# Mutating a nanobody against a Synergistota acylphosphatase

The target was an acylphosphatase from Synergistota.

Target sequence: MTLIRKRFLVMGTVQGVGFRHFAARMAMKFGVTGWVRNLPDGAVEVHAQGEREAMDKMEQWLRKGPSSATVTRLVVLETPLKDGESSFAIRHH

Starting nanobody, numbered sequentially like the target: DVQLVESGGGLVQPGGSLRLSCAASESIRNIKVMAWYRQGPGEQRELVAVIFSDGFSYYADSVKGRFTISRDNAKNMVYLLMSNLRPEDTAVYYCNRNESGPWGQGTQVTVSS

Here is the predicted structure of the unmutated complex.
């Protein structure tokens, strides 16, 4: 019932390892909407919205990432809800 | 709730420096993440820098190498030292522990030749 939204900045060896593809698959599995993109500095940025339990699972997954990645730090910032968000997308910009 | 008050902005020439201050109404020792944001004219608010309670810091690409975030838990202060300022750094600067608000009044930084 209660939706929350967060912005994540994922740091480490996280680009070029399939991170965005796996993040989108896990978001769909957990019922989380939003989007993911690579940043120019090598980090991955994730915006995610969902129910608290689903968001906790998403955050827990982001701290580890896929086996090909090494996540060294995760920035977590609460953000305002976004109306009408129904999917999880990979963005390139 | 922790109240945050920004100060230290002003008018500065390109290449100049300013130090912004964020005064907290309560101890920030237990606040894991503090951040600076900015909002330029007609733009959305953007993340500038983040500091963790353990001293780890992160910077937006546009300010990396020019800005330094720091925190002084004893004084309940967070700082943003801005160097080599450019006209595109003109904005109202805000500190916060999240992005959902509430937001303070901010402090205006204007970089003008």

Every structure and binding effect here is a computational prediction, not a measurement.

## CDR2, CDR3 and the target's strands

The first mutant, Y58N in the nanobody's CDR2, was a large predicted loss. Tyr58 had rested on the target's strand residues Leu9 and Met11 while touching and hydrogen-bonding to its loop residue Asp41. With Asn58, no reliable binding pose emerged. A small amide probably could not replace the ring against that hydrophobic patch.

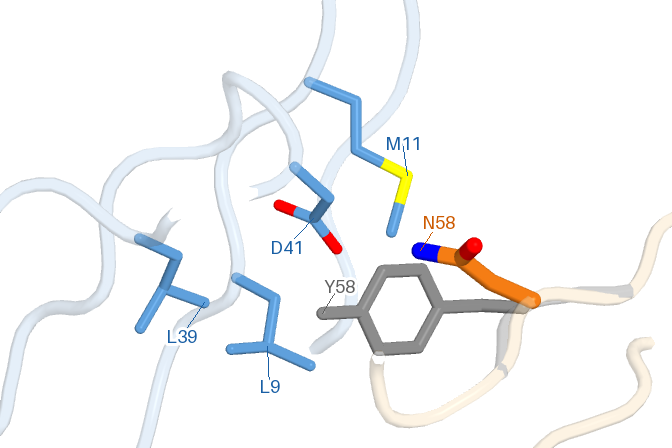
Y58N overlaid on the parent's pose, with the old side chain gray, the new one orange, and target residues Leu9, Met11, Leu39 and Asp41 blue. In every panel, a dashed line is a polar contact in that particular model; a bond that most other predictions lack is treated as absent in the text.

N98S, in CDR3, was predicted to destabilize the complex. Asn98 had packed against the target's Glu78, which the shorter serine only grazed, suggesting that reach mattered. The nanobody's Ser100 also traded its packing on target Thr79 for a hydrogen bond to that residue's backbone.

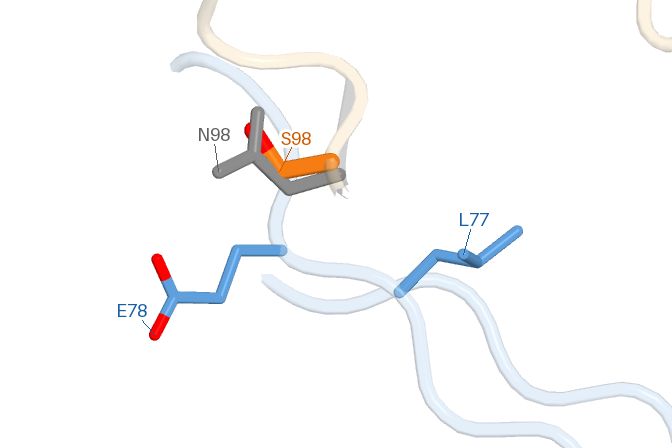
N98S beside the target's Leu77 and Glu78.

Y59M, in CDR2, gave a predicted gain and became the new parent. The contacts did not explain why: tyrosine and methionine alike hardly touched the target's Asp41.

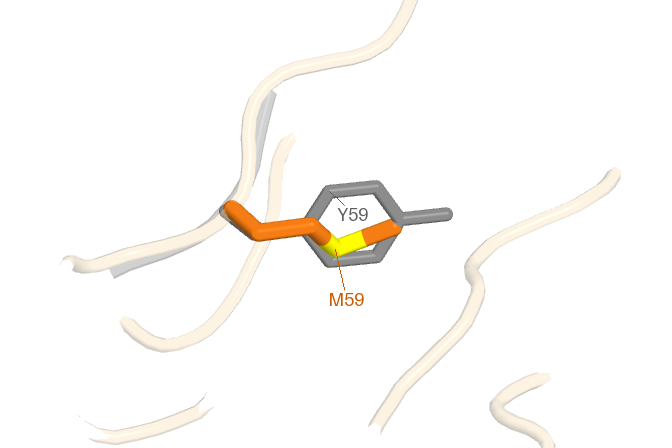
Y59M, with no target residue near enough to draw.

## CDR3 along Glu78, Thr79 and Pro80

S100L was predicted to stabilize the complex and was carried forward alongside Met59. Ser100 had made a backbone-to-backbone hydrogen bond with the target's Glu78 and packed on Thr79. Leucine kept both and added packing against Glu78 and Pro80. Its longer, nonpolar side chain plausibly covered more of the spot where the target's strand runs into a loop.

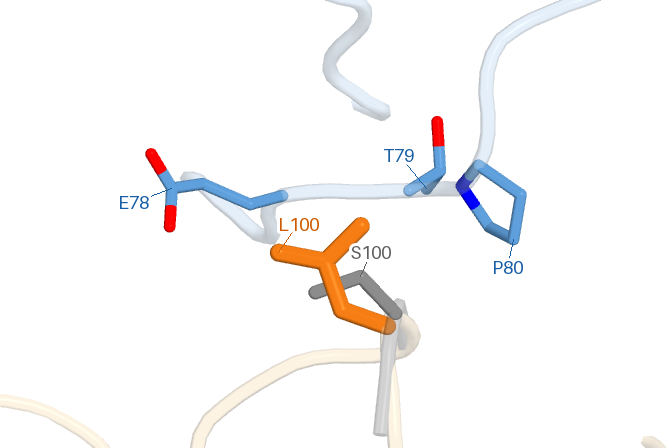
S100L with the target's Glu78, Thr79 and Pro80.

Next door, the E99D mutant was expected to be a weaker binder than this parent. Aspartate preserved the salt bridge to target Arg7, the backbone hydrogen bond to Glu78 and the packing on Thr79. Being one methylene shorter, however, it no longer lay against Leu77, and the nanobody's Asn98 lost its packing on Glu78. In this setting, the same charge apparently did not make up for the missing contacts.

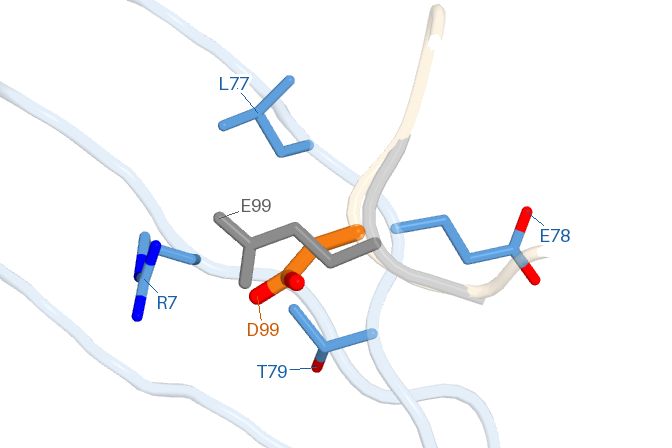
E99D among the target's Arg7, Leu77, Glu78 and Thr79.

## The strand from Arg73 to Glu78

D54Y, in CDR2, was predicted to be harmful. Asp54 had formed a salt bridge with the target's Arg73, whereas the uncharged tyrosine merely brushed it. The nanobody's Phe52 also came off Arg73, and Leu100 lost its backbone bond to Glu78. A new contact between framework Asp61 and target Asp41 seemed poor compensation for the lost charge pair.

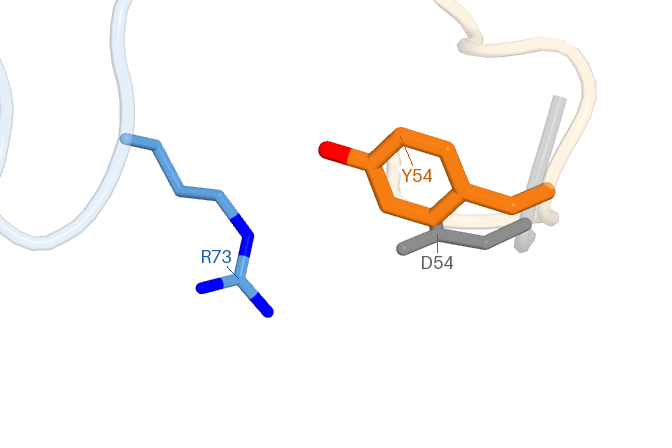
D54Y next to the target's Arg73.

The CDR3 mutation R97W made essentially no predicted difference, so the parent stayed. Both side chains only skimmed the target's Leu77, which may be why so drastic a swap was tolerated. Elsewhere, the nanobody's Phe52 picked up target Leu74, while Leu100 gave up its backbone bond to Glu78.

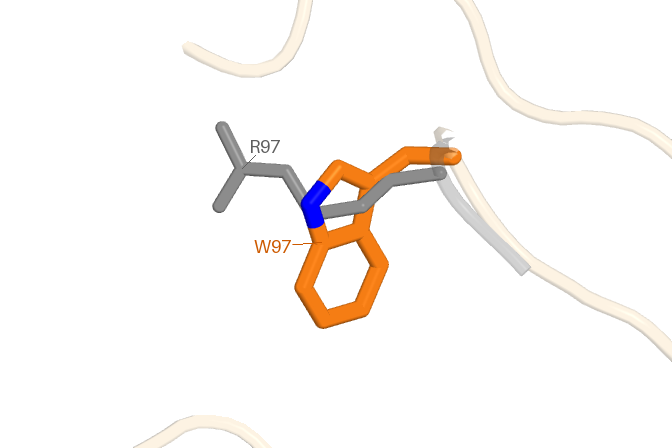
R97W, with no target residue within drawing range.

Tryptophan one position along, N98W, was predicted to destabilize the complex severely. Where Asn98 had sat against the target's Glu78, the mutant yielded no trustworthy pose to inspect. Together with the serine result, this suggested a site suited to a medium-sized side chain, with little room for a double ring.

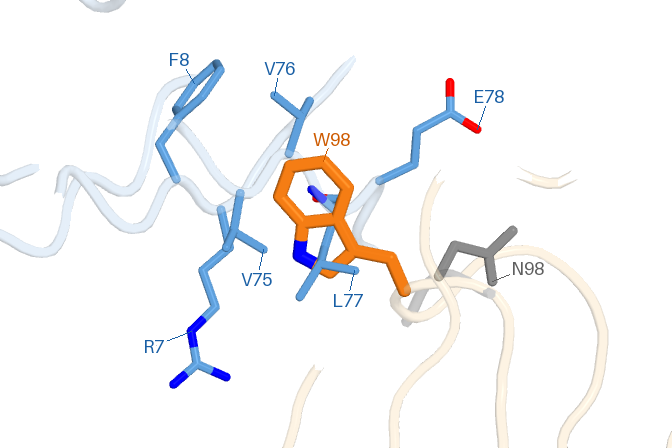
N98W overlaid on the parent's pose, near the target's Arg7, Phe8, Val75, Val76, Leu77 and Glu78.

F52N, back in CDR2, was predicted to be harmless but no better, and was not kept. Phe52 had packed on the target's Arg73 and Val75, while asparagine scarcely reached Arg73. Other contacts shifted, perhaps in compensation. Val33 in CDR1 replaced the nanobody's Glu99 against target Leu77, and framework Lys64 formed a salt bridge with target Asp41, although Leu100 lost its backbone bond to Glu78.

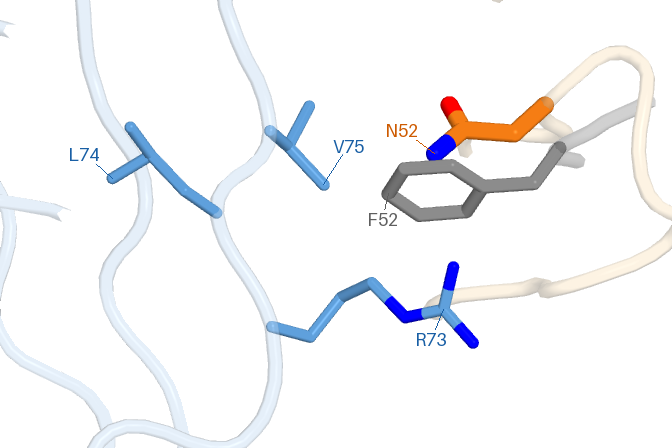
F52N facing the target's Arg73, Leu74 and Val75.

Combining F52L, M59Y and L100K left predicted binding about level with the parent, which was retained. Leu52 held on to the target's Arg73 but not Val75, and the restored Tyr59 remained at the fringe of Asp41. Lys100 lacked the backbone bond to Glu78, yet its long chain still covered Glu78, Thr79 and Pro80. The nanobody's Val33 again met target Leu77. Opposing effects could have cancelled, so none of the three could be called neutral alone.

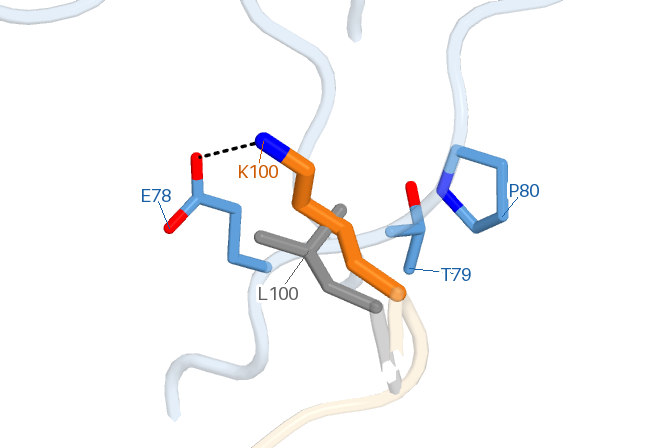
L100K with the target's Glu78, Thr79 and Pro80.

## The Met11 patch and the Pro80 loop

F56T, in CDR2, brought a large predicted loss. The phenylalanine ring had spanned the target's Met11 and Arg73. Threonine hydrogen-bonded to Arg73 but packed on neither residue, implying that broad nonpolar contact was worth more here than one polar bond. The nanobody's Phe52 gained target Leu74, and Leu100 lost its backbone bond to Glu78.

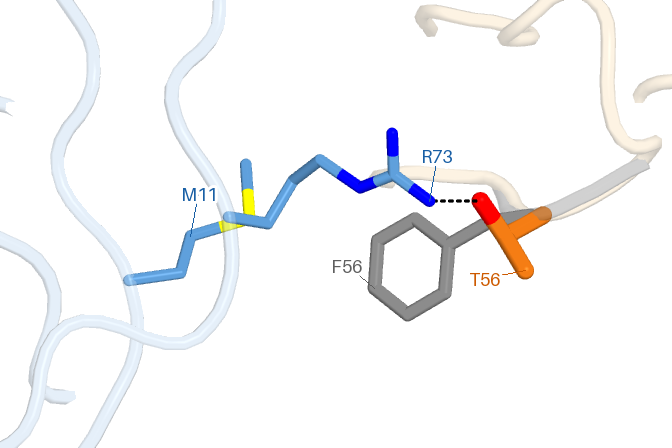
F56T near the target's Met11 and Arg73.

The L100A mutant was expected to bind more weakly than the parent. Alanine retained the backbone bond to target Glu78 and the packing on Glu78 and Thr79, losing only Pro80. Serine had fallen short of Pro80 too, which strengthened the inference that reaching the proline was leucine's advantage.

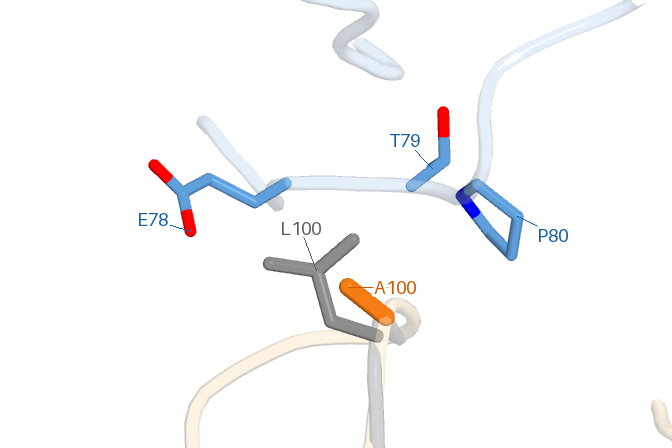
L100A with the target's Glu78, Thr79 and Pro80.

## Across the three CDRs

F52Q, Y58W and E99D together were predicted to be helpful, and all three joined Met59 and Leu100 in the new parent. Like phenylalanine, Gln52 packed on the target's Val75, but its amide also hydrogen-bonded to Arg73 and the backbone of Leu74. Trp58 kept an aromatic face on target Leu9 and Met11 and a hydrogen bond to Asp41, though it no longer packed on Asp41. Asp99 maintained the contacts with Arg7, Glu78 and Thr79 and added a hydrogen bond to Thr79.

Asp99 again missed target Leu77, but this time the nanobody's Val33 covered it. Framework residues Asp61 and Lys64 engaged target Pro40 and Asp41, respectively, while Leu100 lost its backbone bond to Glu78. No single mutation could be credited. Since E99D alone had been a predicted loss, its partners either outweighed it or changed how it fitted.

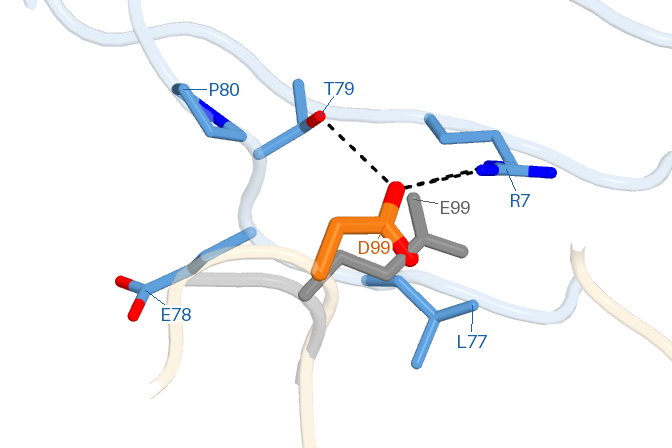
E99D amid the target's Arg7, Leu77, Glu78, Thr79 and Pro80.

On this parent, D54W was predicted to destabilize the complex. The salt bridge to target Arg73 disappeared, and tryptophan found no lasting contact in its place. The nanobody's Gln52 also lost its hydrogen bond to Arg73 and its packing on Val75. Two aromatic replacements had now fared worse than aspartate, pointing to the value of its negative charge.

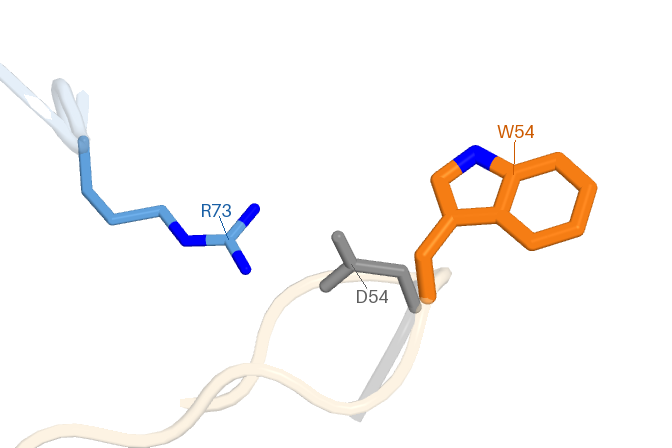
D54W beside the target's Arg73.

The mutant carrying V33M, F56K and L100V was expected to be a much weaker binder. Met33 extended its position's packing from target Leu77 to Val75 and Val76 as well. Lys56, however, abandoned Met11 and put a positive charge against Arg73. Val100 stopped short of Pro80, and the nanobody's Asp99 lost its hydrogen bond to Thr79. The changes at 56 and 100 echoed earlier losses and were the likelier causes, leaving the effect of Met33 unresolved.

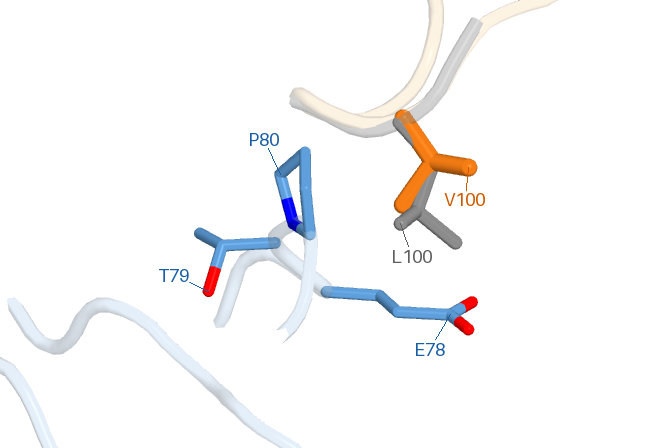
L100V with the target's Glu78, Thr79 and Pro80.

Three CDR3 mutations, R97G, N98F and L100N, were jointly predicted to be very harmful. Gly97 made no consistent contact, Phe98 and Asn100 only grazed the target's Glu78, and position 100 no longer covered Thr79 or Pro80. Even the unchanged Asp99 lost its salt bridge to target Arg7 and its hydrogen bonds to Glu78 and Thr79. The loop seemed to have lost its seating, though the blame could not be divided.

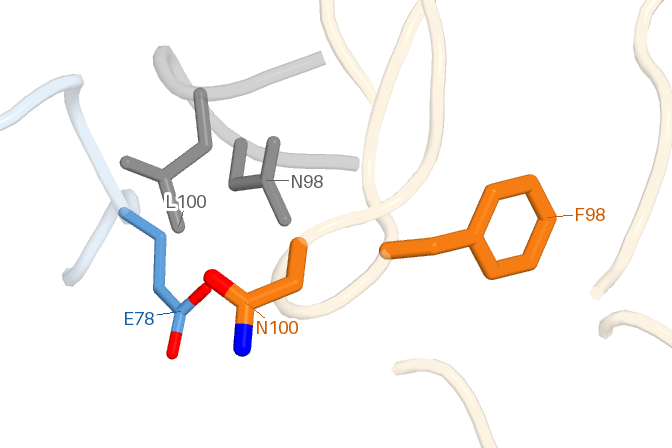
L100N and N98F near the target's Glu78, with the parent overlaid on the mutant's pose.

## The whole interface

The best design carried F52Q, Y58W, Y59M, E99D and S100L. It represented a large predicted gain over the starting nanobody, with a confidently modelled interface.

Final sequence: DVQLVESGGGLVQPGGSLRLSCAASESIRNIKVMAWYRQGPGEQRELVAVIQSDGFSWMADSVKGRFTISRDNAKNMVYLLMSNLRPEDTAVYYCNRNDLGPWGQGTQVTVSS

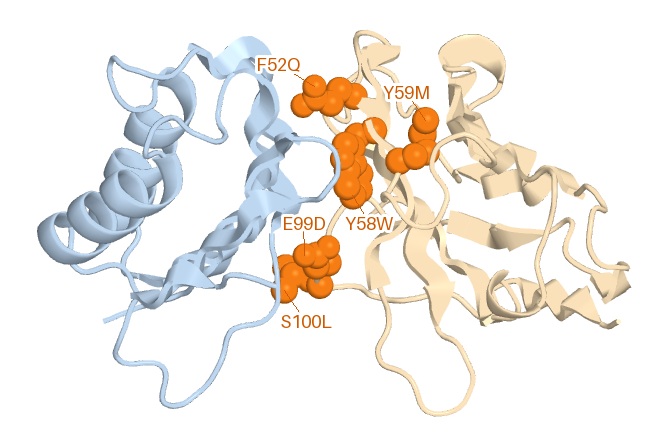
The final complex, with the target pale blue, the nanobody pale orange and the side chains that differ from the start as orange spheres.

For this target, the predictions favored aromatic side chains at nanobody positions 56 and 58, covering the target's Leu9 and Met11, with 58 also hydrogen-bonding to Asp41. Target Arg73 was best met by Asp54. Position 52 was more forgiving, with glutamine in the best combination. The nanobody's Val33, Leu47 and Val50 supplied nonpolar contact with target Val75 and Leu77, and Met59 was preferred for reasons the contacts left open.

In CDR3, the predictions favored a medium-sized asparagine at 98 against target Glu78, and an acid at 99 pairing with Arg7 while its backbone bonded to Glu78. Aspartate there came out ahead only alongside Gln52 and Trp58. Position 100 did best with a side chain long enough to reach Pro80, such as leucine. The predictions argued against small polar residues at 56 or 58, aromatics at 54 or 98, short side chains at 100, and probably a positive charge beside the target's Arg73.